# Reading a nanobody interface on a Steroidobacter acyl-CoA thioesterase

The target was an acyl-CoA thioesterase from Steroidobacter, and the binder was a 112-residue nanobody. Nothing was tested at the bench: every structure and every effect on binding described here was computed.

Target sequence: MSDTAPTNPTSEGVVTYVGVVHGVDCDLMGHLNTARYAAMYDSATWSMLNKLGFRWRADAPLGWVDVRNVIEYEREVPVDSAVRIVTRVKRVGEKSMTLLHELQTGDPWQRNSTFEAVLVQFDNVRRCSTRIPDEHRAEISKYL

Starting nanobody: EVQLVESGGGLVQAGGSLRLSCVASGITIGSKYMAWYRQPPGNERDWVATIYKGDTDYADSVKGRFTVSRDNAKNTLYLQMNSLEPEDTATYYCWDYWYSIWGQGTLVTVSS

This is the structural model for those sequences.
């Protein structure tokens, strides 16, 4: 199937995390705890950044910083659940992009949680936001 | 293999000029986002200048004295440094945005 733009009738994302919920990940009720959701979503964000061609390097002068994070908890995730996170780009701007993550369980996969992350391209040396170069904006746009 | 190699550093008297070169291999620099940084002895790396397509930007400390440019036929990025001051003493690095790679650096020493 040929895609000349980042458009899909069903708007499927990239699988950015796959795992199983273990007892250590859960609260006393046997459900995935809030800190672990955040950790899984952080891993998904890094996976997506890598997919978009942004490689983490300790000495890189440009990187990405979170400026707004919203996690919605819609359905509990029990211990021993197989989970995945699917990520897409919701919006890309001059200096920012918004990622939308969906944590899913079950067969078929059903939504348990969403995470909206607004990331800004940041110059670590100048300590300010900076414009996303056009060729990277084009790469990001493939996942809208 | 993508590589950036800086050259043109050396010892120069205050008020003098130098032109640094950064030769790229394994990539075509074209209109890509590239930058010059410098690291003064014993200090953190500072931003010097950025070039992207036809747009350039400079740190306040070098504005008006330094000019970044490129020659696509030679696949080379340049930094023309005029009216050099002792505070410009540093190892100068070029950097490529897309691959996030640094060159090895070239030392510039400005004596008073």
């Amino acid at each position: 199937m040929s895609d000349t733009a980042p458009t899909n009738p069903t708007s499927e994302g990239v699988v950015t995390y796959v795992g199983v919920v273990h007892g250590v990940d859960c609260d006393l009720m046997g459900h995935l705890n809030t800190a672990r959701y955040a950790a899984m979503y952080d891993s998904a964000t890094w996976s997506m950044l890598n997919k978009l061609g942004f490689r983490w390097r300790a000495d890189a002068p440009l990187g990405w910083v979170d400026v707004r994070n919203v996690i919605e908890y819609e359905r509990e995730v029990p211990v021993d659940s197989a989970v995945r996170i699917v990520t897409r780009v919701k919006r890309v701007g001059e200096k920012s992009m918004t990622l939308l993550h969906e944590l899913q369980t079950g067969d078929p996969w059903q939504r348990n949680s969403t995470f909206e992350a607004v990331l800004v391209q940041f110059d670590n040396v100048r300590r300010c936001s900076t414009r996303i170069p056009d060729e990277h904006r084009a790469e990001i746009s493939k996942y809208l | 293999e993508v590589q950036l190699v800086e050259s043109g550093g050396g010892l120069v008297q205050a008020g003098g000029s130098l032109r640094l070169s950064c030769v790229a291999s394994g990539i075509t620099i074209g209109s890509k986002y590239m930058a010059w940084y410098r690291q003064p002895p014993g200090n953190e790396r500072d931003w010097v200048a950025t070039i992207y397509k036809g747009d350039t930007d400079y740190a306040d400390s070098v504005k008006g004295r330094f000019t970044v440019s490129r020659d696509n036929a030679k696949n080379t990025l340049y930094l023309q440094m005029n009216s050099l001051e002792p505070e410009d003493t540093a190892t100068y690095y070029c950097w490529d945005y897309w691959y996030s790679i640094w060159g090895q650096g070239t030392l510039v020493t400005v004596s008073s």

Residues are numbered sequentially along each chain, not by an antibody scheme.

The starting design sat on the target with its three CDR loops and part of its framework. In CDR1, Y33 rested on target L62 and P133. In CDR2, Y52 lay against the target's R131–E135 stretch, while K53 and D57 formed salt bridges with target D134 and R126, respectively.

In CDR3, W95 covered target P61 and L62, Y97 reached target L62, Q121, P133 and H136, W98 leaned on target E135 and H136, and S100 met target R57. The framework residues Y37, W47 and W102 added contacts with the target's D59, P61, V125 and R126.

A script chose the swaps. Each mutant was built on the current lead, meaning the best design up to that point, and compared with it.

## 1. Y97H

Y97, in CDR3, packed against target L62, Q121, P133 and H136, and hydrogen-bonded to Q121 and H136. When it was swapped for histidine, predicted binding fell sharply.

The mutant could not be placed reliably on the target, so there were no new contacts to inspect. Histidine is shorter and more polar than tyrosine, and it probably could not both cover the leucine and proline and reach the hydrogen-bond partners. The starting design remained the current lead.

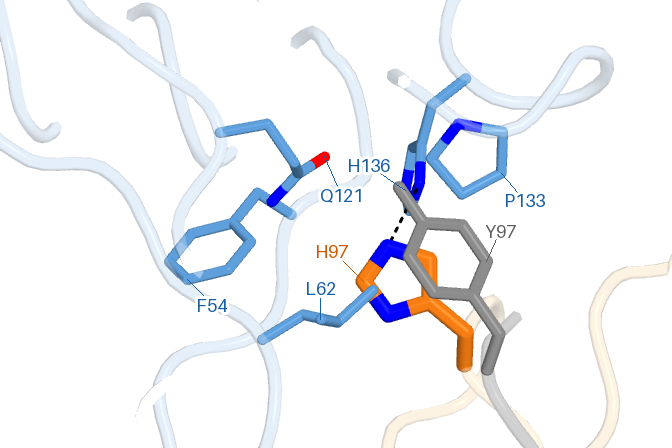
Y97H with target F54, L62, Q121, P133 and H136, showing the old side chain in gray, the new one in orange and target residues in blue. The close-ups each come from a single predicted structure, whose polar contacts are dashed; the discussion ignores those that don't recur across predictions.

## 2. S100Q

S100, in CDR3, hydrogen-bonded to target R57 through its backbone. In S100Q versus the current lead, the mutant had a large advantage in predicted binding.

Q100 packed against target R57. Elsewhere, binder Y37 gained a hydrogen bond to target D123, and the backbone of binder W98 gained one to target R55. Glutamine's longer, uncharged side chain can lie along an arginine without repelling it, which may have helped the loop settle. S100Q was carried forward in the new lead.

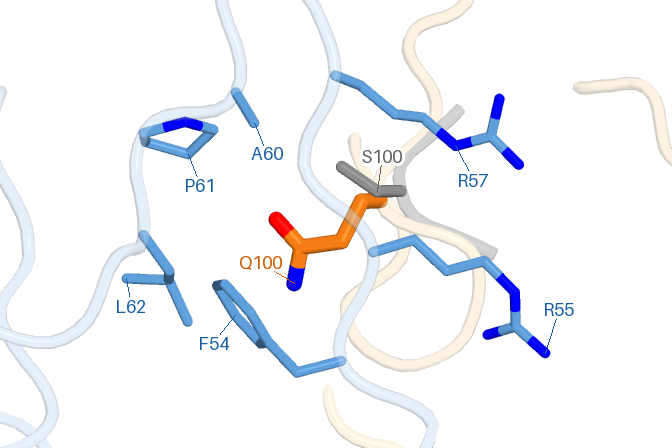
S100Q near target F54, R55, R57, A60, P61 and L62.

## 3. Y33K

In the current lead, Y33 of CDR1 rested on target P133. The mutant with lysine here was predicted to associate with the target far less readily.

No dependable binding arrangement emerged. Aromatic rings stack well on proline, whereas lysine offers a narrow, flexible chain with a charged tip. Losing that flat face was a likely cause, and the tyrosine stayed.

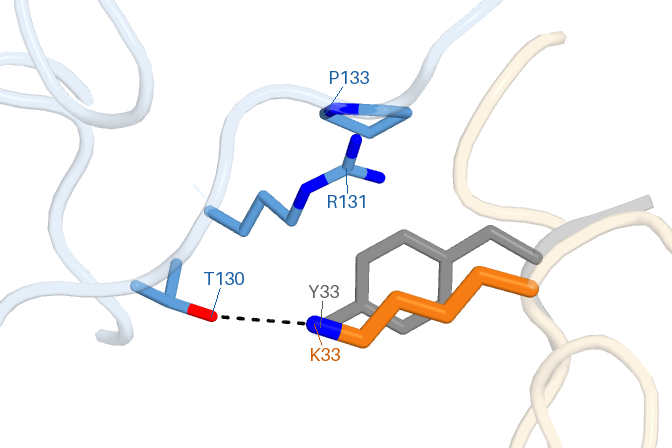
Y33K beside target T130, R131 and P133.

## 4. W95Y

W95, at the base of CDR3, lay across target P61 and L62. Swapping it for tyrosine modified the binder only modestly on paper, yet its computed affinity dropped steeply.

The mutant's position on the target was uncertain. Tyrosine is still aromatic, but its single ring may have been too small to cover this nonpolar patch as tryptophan's fused rings did. The swap was dropped.

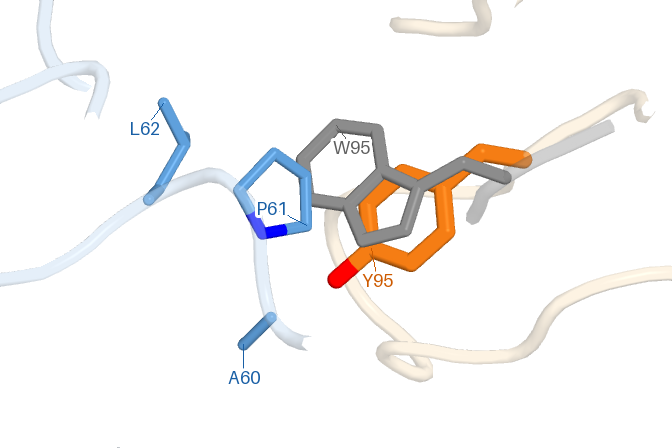
W95Y with target A60, P61 and L62.

## 5. Y99L

Y99, in CDR3, made a backbone hydrogen bond to target R57. With leucine in its place, predicted binding went down.

L99 only grazed target R55 and R57, and neighbouring binder W98 lost its backbone hydrogen bond to R55. Leucine has the same backbone groups as tyrosine, so the ring probably helped position the loop against the arginines. Y99 was kept.

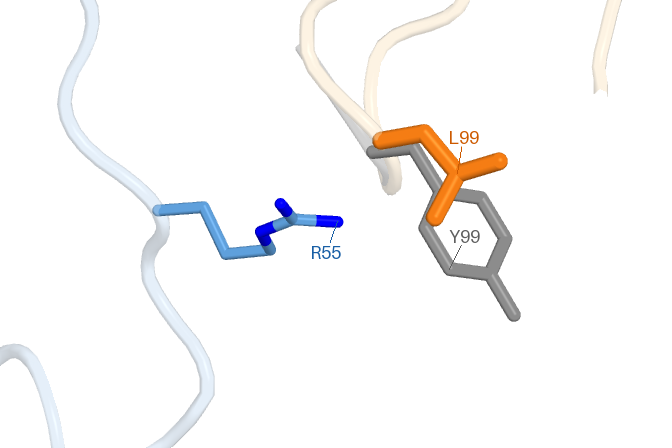
Y99L next to target R55.

## 6. Q100G

Q100 of CDR3 packed against target R57. Between Q100G and the current lead, the predicted advantage lay heavily with the lead.

The glycine mutant had no trustworthy placement. Glycine removes the packing side chain and also frees the backbone. Since the starting design had found its site with only serine here, extra loop flexibility may have added to the cost. Glutamine stayed.

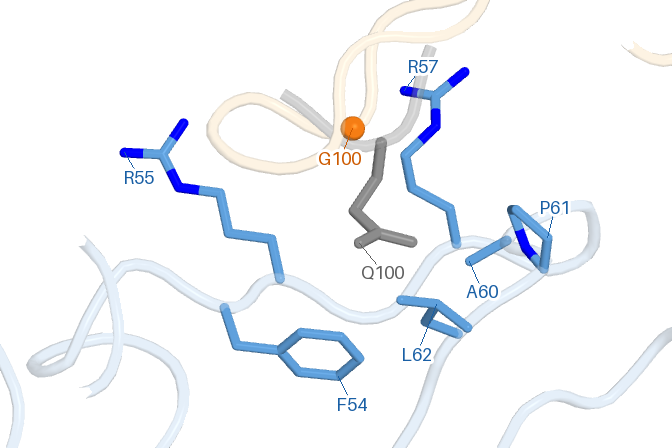
Q100G among target F54, R55, R57, A60, P61 and L62.

## 7. Y52V

Y52, in CDR2, packed on target R131 and P133 and hydrogen-bonded to E135 and the backbone of D134. The valine mutant was predicted to bind much less readily than the current lead.

V52 made no persistent contact with the target. Binder K32 gained a salt bridge to target E135, while binder Y37 lost its hydrogen bond to target D123. A short, branched hydrocarbon was plausibly a poor neighbour for this charged stretch, since it offers no hydrogen bonds. The swap was discarded.

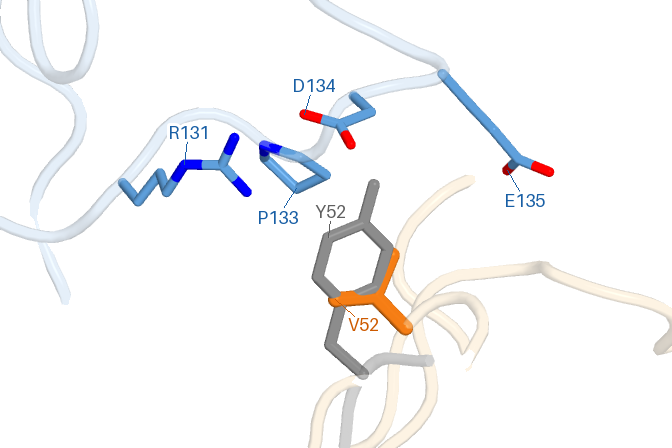
Y52V facing target R131, P133, D134 and E135.

## 8. Y52S

The same Y52, with its contacts along target R131–E135, was next swapped for serine. The binder's predicted affinity held about steady.

S52 also had no lasting target contact, but the interface rearranged. Binder Y33 gained a backbone hydrogen bond to target E135, and binder W98 and Q100 picked up packing on target E139 and R55, respectively. The binder-to-target links Y37–D123, K53–D134 and Y97–Q121 were lost.

These changes may have roughly cancelled. The contrast with valine suggested that polarity mattered more here than having a ring. The current lead was unchanged.

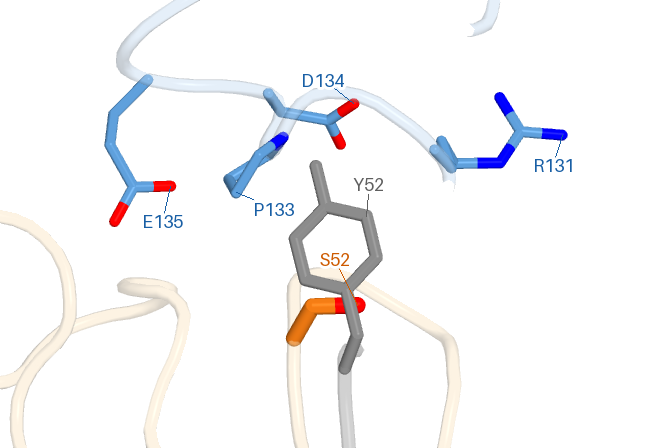
Y52S facing target R131, P133, D134 and E135.

## 9. Y33I

Y33, the CDR1 residue resting on target P133, was swapped for isoleucine. With this change, computed binding went down by a wide margin.

The mutant did not settle convincingly on the target. Isoleucine is hydrophobic and uncharged, so lysine's charge was unlikely to be the whole explanation for Y33K. Both results pointed to a need for the flat ring, and Y33 was retained.

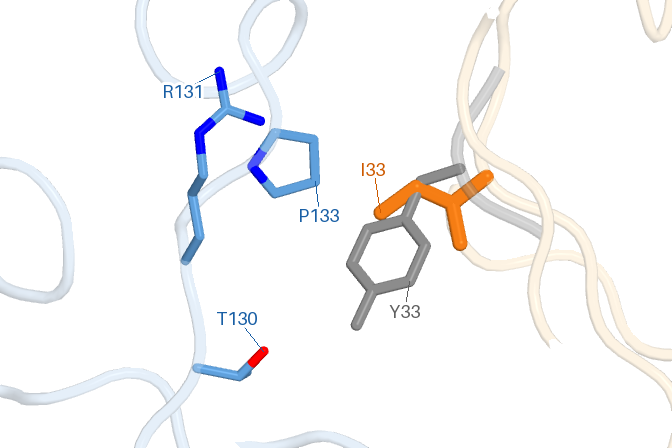
Y33I beside target T130, R131 and P133.

## 10. I101V

I101, in CDR3, only brushed target R57. I101V versus the current lead was essentially a tie in predicted binding.

V101 had no consistent contact with the target. Removing one carbon from a peripheral side chain, while keeping its branched shape, probably changed little. The lead kept its isoleucine.

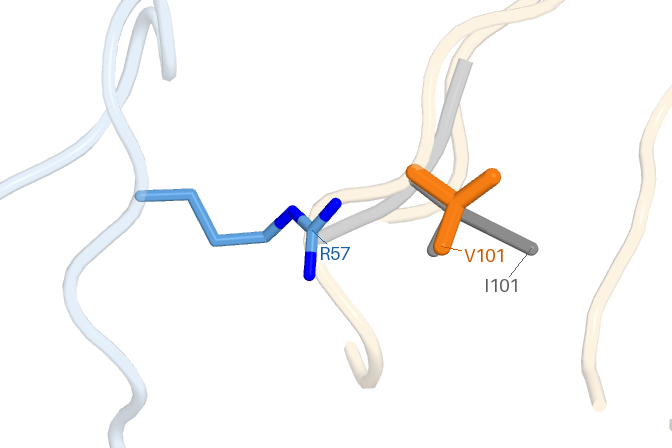
I101V near target R57.

## 11. D57S

Binder D57, in CDR2, formed a salt bridge with target R126. The serine mutant was predicted to associate less readily than the current lead.

S57 no longer engaged the target in any sustained way. Serine is shorter than aspartate and uncharged, so the lost charge pair was the simplest explanation. D57 stayed.

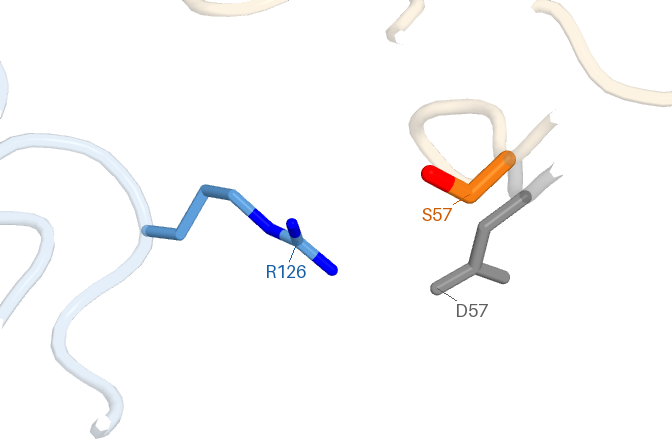
D57S opposite target R126.

## 12. Y52E

Y52 still packed on target R131 and P133 and hydrogen-bonded to E135 and the D134 backbone. When the binder was given a glutamate here, its predicted affinity rose.

E52 formed a salt bridge with target R131, packed on P133 and D134, and hydrogen-bonded to the backbones of D134 and E135. Those target residues lie in a helix, and exposed backbone NH groups at the start of a helix are good partners for a carboxylate. This and the salt bridge probably outweighed repulsion from their nearby acidic side chains.

Elsewhere, binder K32 gained a salt bridge and Y33 a backbone hydrogen bond to target E135, and binder Y99 packed on target R55. The binder-to-target hydrogen bonds Y37–D123 and Y97–Q121 disappeared, as did the D57–R126 salt bridge. Y52E joined S100Q in the new lead.

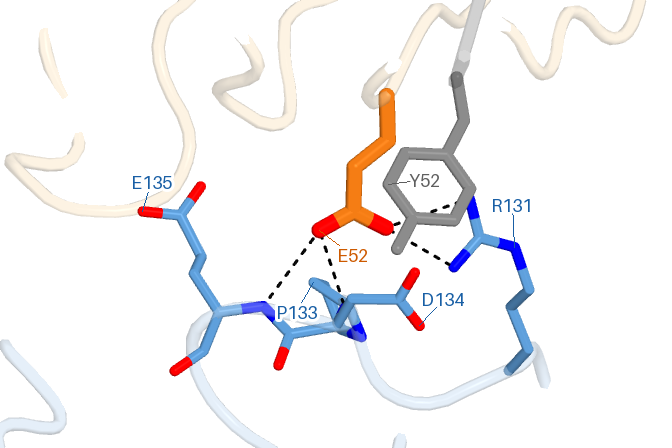
Y52E with target R131, P133, D134 and E135.

## 13. W95Y

W95 still covered target P61 and L62 in the lead carrying E52. When the tyrosine swap was applied on this background, predicted binding declined.

Y95 touched target P61 but not L62. Binder Y33 also lost L62, along with its backbone hydrogen bond to target E135, and binder E52 lost its bond to the E135 backbone. The D57–R126 salt bridge returned and binder Q100 bonded to the backbone of target R55, apparently without making up the loss. The smaller ring seemed to leave L62 poorly covered, and tryptophan was kept.

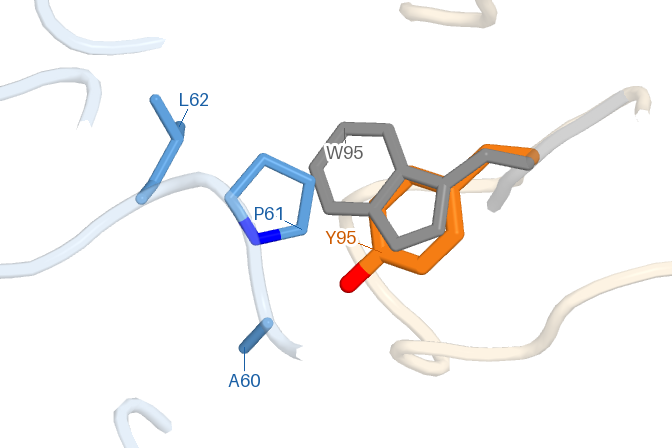
W95Y in the E52 background, with target A60, P61 and L62.

## 14. Y33K

Y33 now packed on target L62 and P133 and made a backbone hydrogen bond to E135. Y33K versus the current lead came out strongly in the lead's favor for predicted binding.

K33 still touched target P133 and hydrogen-bonded to the R131 backbone, but no longer reached L62. The binder-to-target contacts W95–L62, Y97–H136 (the hydrogen bond) and E52–E135 (the backbone bond) were lost. New ones appeared at W95–A60, D57–R126 and Q100–R55. The tyrosine ring probably held its neighbours in place around L62 as well as making contacts of its own, and it stayed.

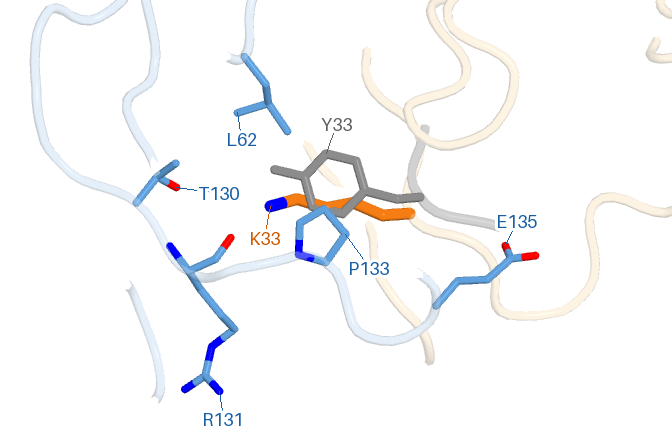
Y33K in the E52 background, with target L62, T130, R131, P133 and E135.

## 15. E52L

E52 paired with target R131, packed on P133 and D134, and hydrogen-bonded to the D134 and E135 backbones, close to their negative side chains. The leucine mutant was predicted to bind far less readily than the current lead.

No credible complex was obtained. Leucine is similar in size to glutamate and removes the like-charge repulsion, but it can form neither the salt bridge nor the hydrogen bonds. As with valine, a purely nonpolar side chain appeared unsuited to this spot. E52 was retained.

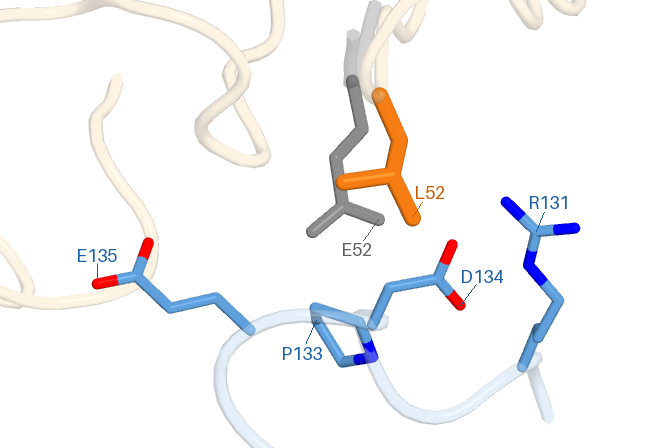
E52L facing target R131, P133, D134 and E135.

## What this target wants from a binder

The best design carried S100Q and Y52E. It was predicted to bind far better than the starting nanobody, and its interface was modelled with confidence.

Final nanobody: EVQLVESGGGLVQAGGSLRLSCVASGITIGSKYMAWYRQPPGNERDWVATIEKGDTDYADSVKGRFTVSRDNAKNTLYLQMNSLEPEDTATYYCWDYWYQIWGQGTLVTVSS

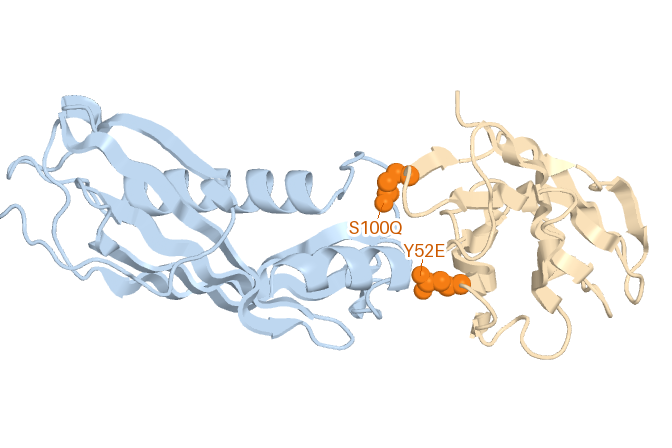
The whole final complex, with the target in pale blue, the binder in pale orange and the side chains changed by Y52E and S100Q as orange spheres.

The predictions favored large aromatics over the target's P61, L62 and P133: tyrosine at binder positions 33 and 97, and tryptophan at 95. Even the conservative-looking W95Y and Y97H were costly. Binder Y37, W47, W98 and W102 extended the contact surface, although they were never varied.

At binder position 52, the predictions favored glutamate, which met both target R131 and the backbone of D134 and E135. Tyrosine and serine were workable, while valine and leucine fared badly. Binder K32 and K53 supplied positive partners for the target's acidic side chains. Aspartate was preferred to serine at binder position 57, though that was tested before Y52E, when it still paired with target R126.

Beside target R55 and R57, the predictions favored tyrosine at binder position 99 and glutamine at 100, while 101 tolerated valine. The changes they argued against most strongly were shrinking or replacing the central rings, putting an aliphatic side chain at 52, and introducing glycine at 100.